Side-chain replacements in a minibinder against NifU

The target is a putative bacterial nitrogen-fixing protein, NifU, or a domain of it: MDLKYFTQPTPNPNAVKFILNLDVITKGRVSYSNAEDCHNNELAATLFSIACITQVHFFENVITVTQNGDMYWEELEDAVIALLQDGIDKHDPEFQVGEDEEERRAKLSPEVRQIEDILDRTVRPSLQGDGGDLMVMGYDLGSKILKVMYEGACNSCASSTTGTLMAIKSTLQAEFDPDIEVAVIGEEL

The starting design is a 63-residue minibinder: QSIREEFQDIMERISEAFDRLLEVAENRDGDDGDREIREALEEIVELYKEERELPREYLKELP

Here is the predicted structure of the unmutated complex.
Amino acid sequence: MDLKYFTQPTPNPNAVKFILNLDVITKGRVSYSNAEDCHNNELAATLFSIACITQVHFFENVITVTQNGDMYWEELEDAVIALLQDGIDKHDPEFQVGEDEEERRAKLSPEVRQIEDILDRTVRPSLQGDGGDLMVMGYDLGSKILKVMYEGACNSCASSTTGTLMAIKSTLQAEFDPDIEVAVIGEEL
Amino acid sequence: QSIREEFQDIMERISEAFDRLLEVAENRDGDDGDREIREALEEIVELYKEERELPREYLKELP
Repeated sequence: MDLKYFTQPTPNPNAVKFILNLDVITKGRVSYSNAEDCHNNELAATLFSIACITQVHFFENVITVTQNGDMYWEELEDAVIALLQDGIDKHDPEFQVGEDEEERRAKLSPEVRQIEDILDRTVRPSLQGDGGDLMVMGYDLGSKILKVMYEGACNSCASSTTGTLMAIKSTLQAEFDPDIEVAVIGEEL
Repeated sequence: QSIREEFQDIMERISEAFDRLLEVAENRDGDDGDREIREALEEIVELYKEERELPREYLKELP
């Protein structure tokens, strides 16, 4: 097929959204940091053949590509589109995601499940519009500290995430617990 | 007006809405603080819905 697309910048100058005329994932979202993690998603694995790419994020009809800054976007965009055009006809948007999100959520405490539901309604739409998302890493009932980690385009842009962190905290203080605190953590933990 | 200009307009409105959210959050001690936070967040969510729908319409109309 002839792939129709356009690109959109994100608040992260090293990440660009590739918005396509078809869905690339029908349920949820997924982020990859290397080709080895792209189980059941050969389209994503192929994108990592471009050495400067550090993250690929799939959501609805959008692929968000993050790079280390080594390529000019005009050249990188052309390379990404060529790979997408080559592989999109064989891509199954219903592919099985490597991590089972339903199993993960089923194991959550009632408090964390409520937090997830609030985030889904209030702040995740804005993160997803920016080409990223948010993972809840844990919530301590005693200290009332919620640990979160940014995904996709949001992961590497600290200045754009300050307003997002305020939005997350304010939302949960209004909808869940006025004493909640939110901490952003990195993948190293 | 090109789709990129429409995206820029929406992103400017989103940026302004976040500025209002931050301003309201700094003044939260007022009686209306929680309501103002909710209203600012609702505005931001609606703007991102517009941002998400815009490309679907344009791509459907491409030859």

The site has two parts. One is a strand surface bearing the target's Phe6, Gln8, Lys17 and Ile19, with Glu60 and Asn61 in a nearby loop. The other is helical, spanning Arg121 to Asp130 and Gly163 to Glu175. The binder lays two helices across both.

All structures and outcomes here come from a computed prediction of the interface, and none is measured. Each variant makes replacements in the binder and is compared with the baseline, the best design up to that point.

1. Q: In the binder's second helix, Glu51 forms a salt bridge with the target's Lys17 and a hydrogen bond with Gln8, while Leu59 rests on Lys4 to Phe6 and Ile19 to Asn21. What does E51K+L59I do? A: The variant ranks lower, and the starting design remains the baseline. No reliable pose emerges, so the new contacts are unknown. Lysine may be repelled by the target's Lys17, but its effect cannot be separated from that of Ile59.

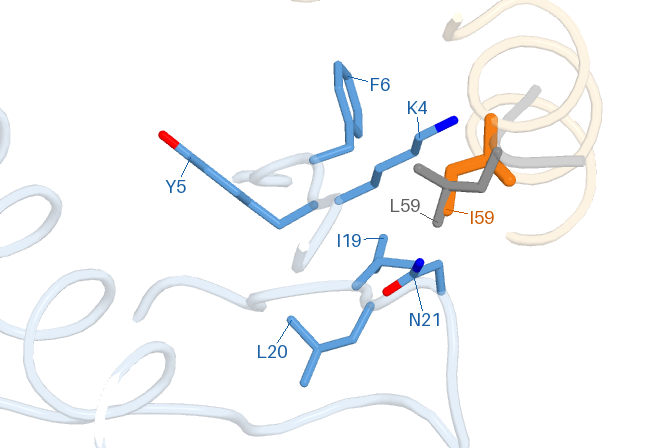
L59I beside the target's Phe6, Ile19 and Asn21, with the old side chain gray, the new one orange and target residues blue. Here and below, any dashes link polar atoms that lie close in one sampled model; the description keeps to bonds found in a majority of the models.

2. Q: Pro55, also in the second helix, lies against the target's Phe6 and Ile19. How does P55E fare? A: It ranks higher and becomes the baseline. Glu55 keeps both contacts and adds a salt bridge to the target's Lys17. Nearby, the binder's Arg52 takes over a hydrogen bond to Asn61 from Arg56, and Glu51 lets go of Gln8. The charge pair probably helps, as may removing a proline, which cannot donate a helix's backbone hydrogen bond.

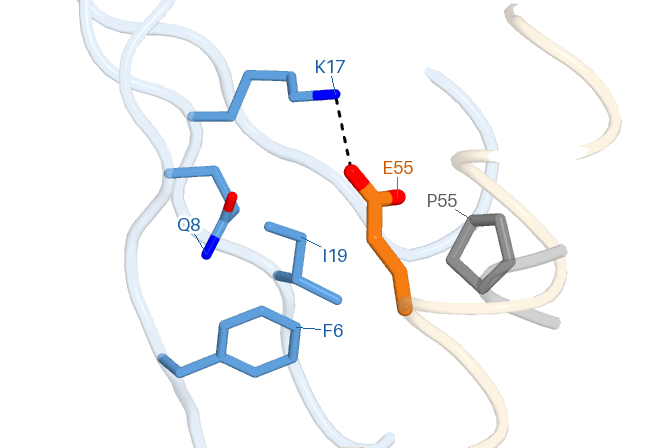
P55E with the target's Phe6, Gln8, Lys17 and Ile19.

3. Q: Leu21 in the first helix touches the target's Ala167, and Tyr58 in the second leans on Phe6. What comes of L21F+Y58K? A: The pair ranks higher, and both replacements are carried forward. Phe21 spreads over the target's Met166, Ala167 and Ser170, Lys58 still meets Phe6, and the binder's Phe18 gains contact with Gly163. A flat ring plausibly covers this helical face better than leucine, though either replacement could be responsible.

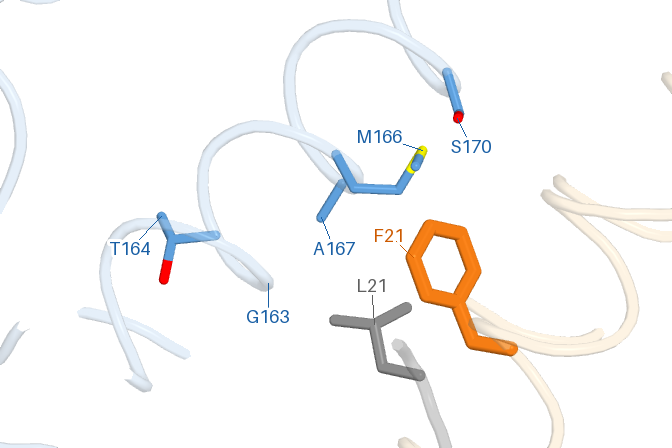
L21F against the target's Met166, Ala167 and Ser170.

4. Q: Phe21 now covers the target's Met166, Ala167 and Ser170, while Glu55 sits on Phe6 and Ile19 and pairs with Lys17. What happens with F21W+E55D? A: This variant ranks far lower and is dropped. Trp21 no longer meets Ser170, and Asp55 trades the Lys17 salt bridge for a hydrogen bond to Gln8. The binder also loses contacts from Ala25 to Met166, Leu41 to Thr171 and Arg38 to Glu175. Tryptophan may be too bulky, aspartate too short, or both.

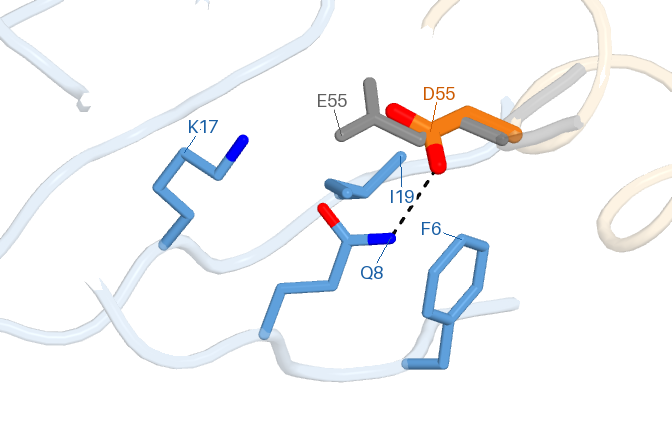
E55D with the target's Phe6, Gln8, Lys17 and Ile19.

5. Q: Val45, midway along the second helix, nestles against the target's Thr122 and Pro125. What is the effect of V45N? A: The ranking is about the same, so valine stays. Asn45 still touches Pro125 and hydrogen-bonds to the target's backbone at Arg121 and Thr122. Those bonds may merely repay the cost of taking an amide out of water.

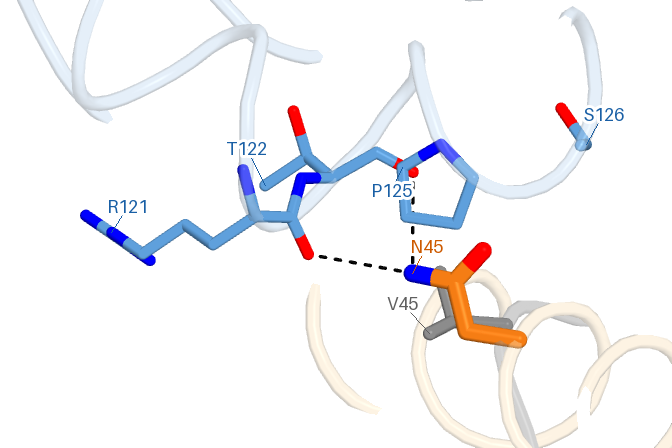
V45N near the target's Arg121, Thr122 and Pro125.

6. Q: In the same helix, Leu41 touches the target's Thr171, and Tyr48 lies across Pro125, Ser126, Gly129 and Asp130, hydrogen-bonding to the last. Where does L41W+Y48S land? A: It ranks lower, leaving the baseline as it is. Trp41 reaches the target's Thr122, Val123 and Ala167 and hydrogen-bonds to Thr171, but Ser48 only grazes Pro125 and Ser126. Losing tyrosine's broad cover and its bond to Asp130 is a likely cost, although tryptophan could also be crowding the interface.

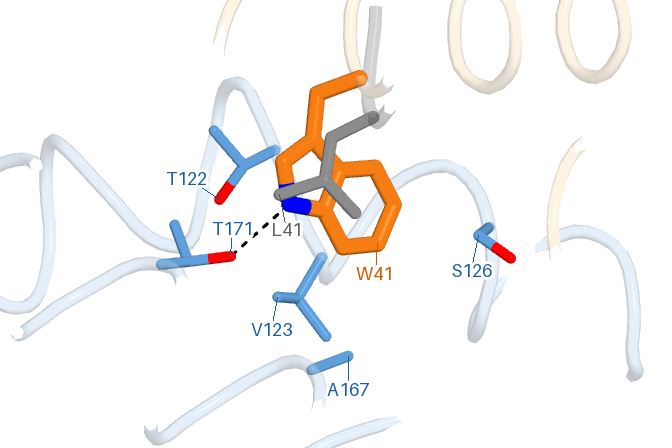
L41W among the target's Thr122, Val123, Ala167 and Thr171.

7. Q: Glu51 retains its salt bridge to the target's Lys17. What does E51D change? A: The ranking hardly moves, and glutamate is kept. The shorter Asp51 makes only faint contact with Gln8 and Lys17. This bridge seems dispensable, perhaps because the binder's Glu55 also pairs with Lys17.

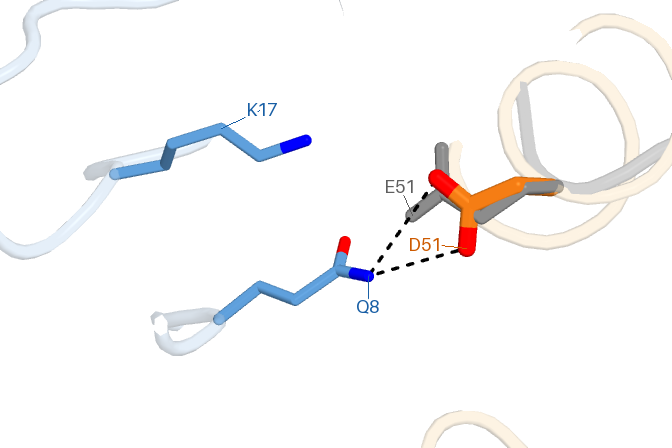
E51D beside the target's Gln8 and Lys17.

8. Q: Leu41 rests on the target's Thr171, and Glu55 contacts Phe6, Ile19 and Lys17. How does L41Y+E55D compare? A: It ranks far lower and is set aside. The pose shifts, with Tyr41 lying among the target's Val123, Ser126, Thr164 and Ala167 and hydrogen-bonding to Ser126. The binder's Phe21 slides off Met166 and Ser170, and Asp55 again bonds to Gln8 in place of Lys17. Two large drops with Asp55 cast suspicion on it, but each also brings in a bulky ring elsewhere.

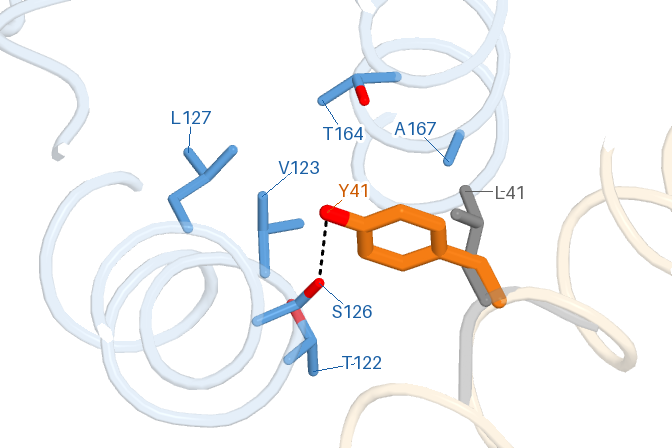
L41Y with the target's Val123, Ser126, Thr164 and Ala167, the old binder being laid onto the new pose.

9. Q: Toward the end of the second helix, Arg56 forms a salt bridge with the target's Glu60, and Leu59 sits on Phe6, Ile19 and Leu20. What follows from R56H+L59V? A: This combination ranks higher and is the new baseline. His56 only brushes Glu60 and Asn61, while Val59 keeps leucine's partners and adds the target's Asn21. The smaller valine may let the helix settle more snugly against the strands, but neither replacement is tested alone.

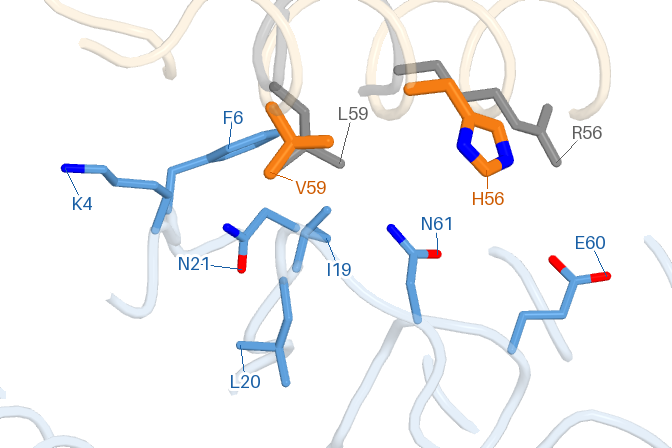
L59V and R56H near the target's Phe6, Ile19, Leu20, Asn21, Glu60 and Asn61.

10. Q: Leu22 in the first helix contacts the target's Met166. How does L22F turn out? A: It ranks about level with the baseline and is not kept. Phe22 adds the target's Gly163 and Ala167, but the binder's Phe21 and Ala25 lose Met166, and Phe18 moves from Gly163 to Ser126. The ring appears to gain its contacts at its neighbors' expense.

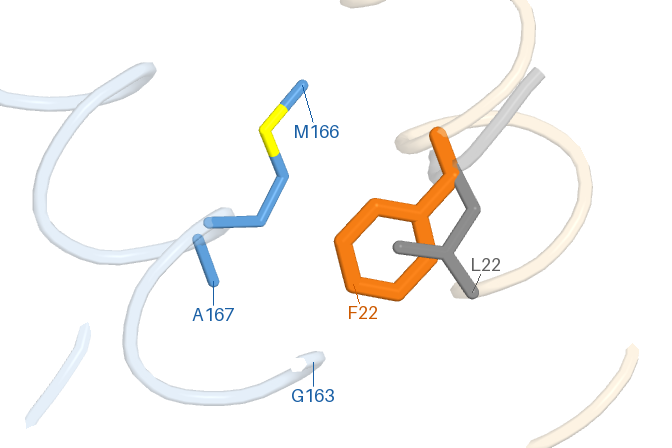
L22F against the target's Gly163, Met166 and Ala167.

11. Q: Leu41 touches the target's Thr171, and His56 sits just within reach of Glu60 and Asn61. What does L41M+H56R bring? A: There is no clear change in rank, so the baseline stands. Met41 turns to the target's Thr122, and Arg56 forms salt bridges with Asp23 and Glu60, while the binder's Arg38 loses its bridge to Glu175. The result hints that valine matters more than histidine in variant 9, though Met41 clouds the comparison.

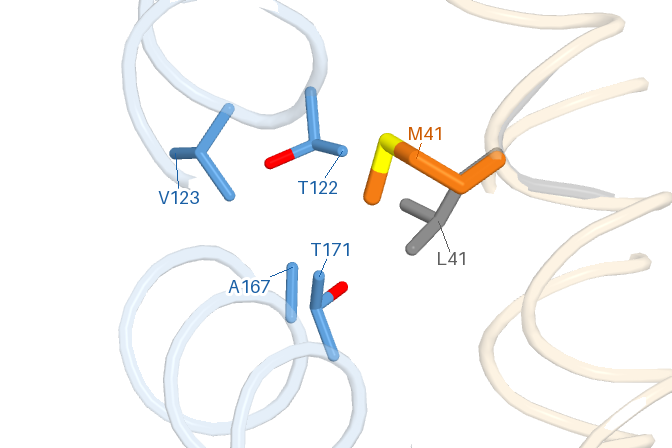
L41M among the target's Thr122, Val123, Ala167 and Thr171.

12. Q: In this baseline, Ile3 in the first helix and Lys58 in the second both touch the target's Phe6. What is the result of I3Q+K58L? A: The variant ranks lower, and neither replacement is kept. Leu58 still meets Phe6, but Gln3 finds no lasting partner, and the binder's Pro63 loses a backbone hydrogen bond to Lys4. Removing a hydrophobic neighbor from the Phe6 ring may explain the drop, though Leu58 could share the blame.

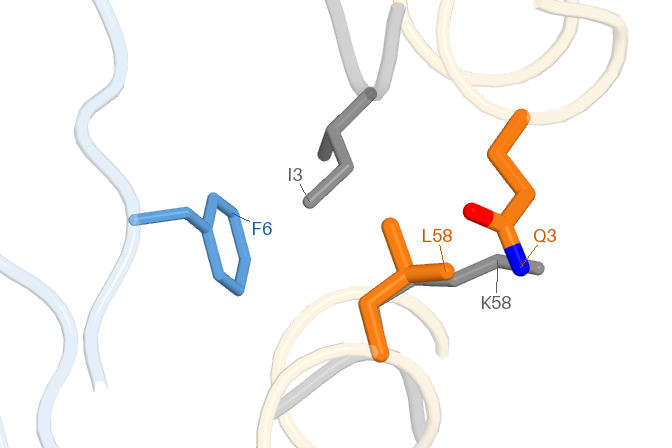
K58L and I3Q around the target's Phe6.

13. Q: Early in the second helix, Asp34 touches the target's Ala174 and Leu41 touches Thr171. How does D34K+L41M do? A: The two designs rank about equally, and the baseline is retained. Lys34 still meets Ala174, Met41 again moves to Thr122, and the binder's Arg38 again loses its bridge to Glu175. Charge at position 34 seems to matter little, and flexible methionine looks like a workable substitute for leucine.

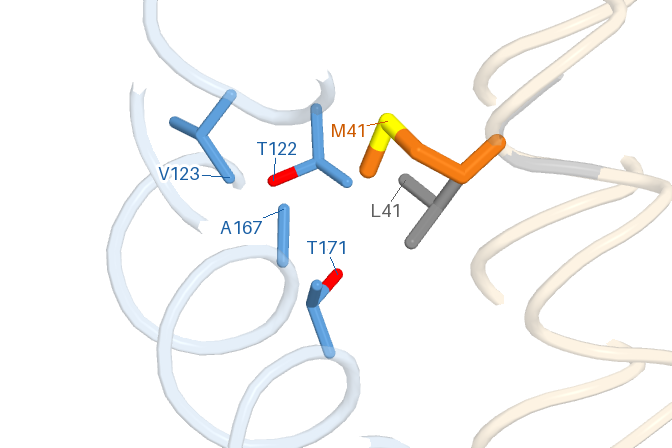
L41M with the target's Thr122, Val123, Ala167 and Thr171.

14. Q: In the first helix, Arg4 hydrogen-bonds to the target's Thr7 and lies against Pro9, while Phe21 spans Met166, Ala167 and Ser170. What happens under R4M+F21L? A: The design ranks far lower and is discarded. Met4 makes no consistent contact with the target, and Leu21 reaches only Ala167. This fits a role for the phenylalanine ring, as variant 3 suggests, but the loss of arginine's contacts may count too.

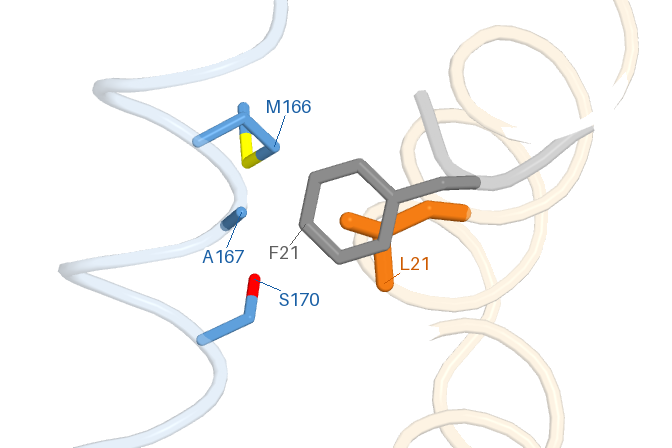
F21L beside the target's Met166, Ala167 and Ser170.

15. Q: Asp34 has the target's Ala174 as its partner. What does D34F do? A: Its rank is essentially unchanged, and aspartate stays. Phe34 extends over the target's Gln173, Ala174 and Pro178. These contacts lie at the rim of the site, where the ring may remain too exposed to add much.

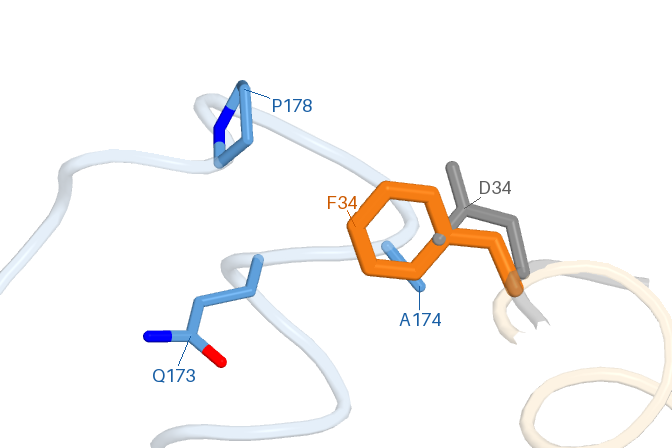
D34F near the target's Gln173, Ala174 and Pro178.

16. Q: Glu26 in the first helix has no regular contact with the target. What is the effect of E26A? A: The variant ranks about the same and is not adopted. Ala26 also stays clear of the target, so the position probably contributes little to the interface.

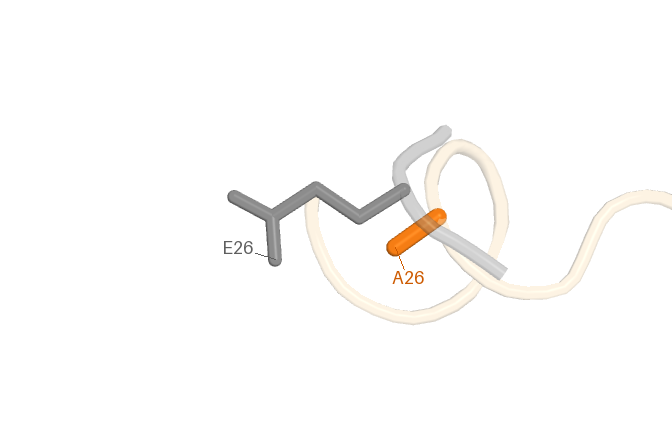
E26A, with no target residue close enough to be drawn.

The best design overall is variant 9, which carries L21F+P55E+R56H+Y58K+L59V. It ranks far higher than the start, and its interface is predicted with confidence: QSIREEFQDIMERISEAFDRFLEVAENRDGDDGDREIREALEEIVELYKEERELEHEKVKELP

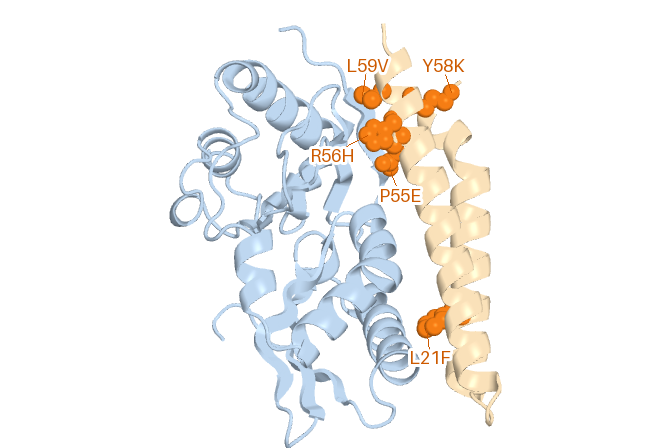
The whole final complex, with the target pale blue, the binder pale orange and side chains that differ from the start shown as orange spheres.

On the target's strands, the predictions favor glutamate at binder position 55, long enough to lie on Phe6 and Ile19 while pairing with Lys17. It is the only improvement isolated by a single replacement. The best design also surrounds the target's Phe6 with Ile3, Phe7, Lys58 and a compact Val59, and holds Thr7 through Arg4.

On the target's helices, they favor phenylalanine at binder position 21 over Met166, Ala167 and Ser170, tyrosine at 48 between Pro125 and Asp130, and a medium-sized aliphatic side chain at 41. These preferences are less certain because they rest on paired replacements. Binder positions 22, 26, 34 and 45 tolerate the alternatives tried, with no predicted gain.

The predictions suggest avoiding aspartate at binder position 55, lysine at 51, leucine or tryptophan at 21, large rings at 41, and replacements that give up the contacts of Ile3, Arg4 or Tyr48. Each of these appears only alongside another change, so the individual causes remain inferences.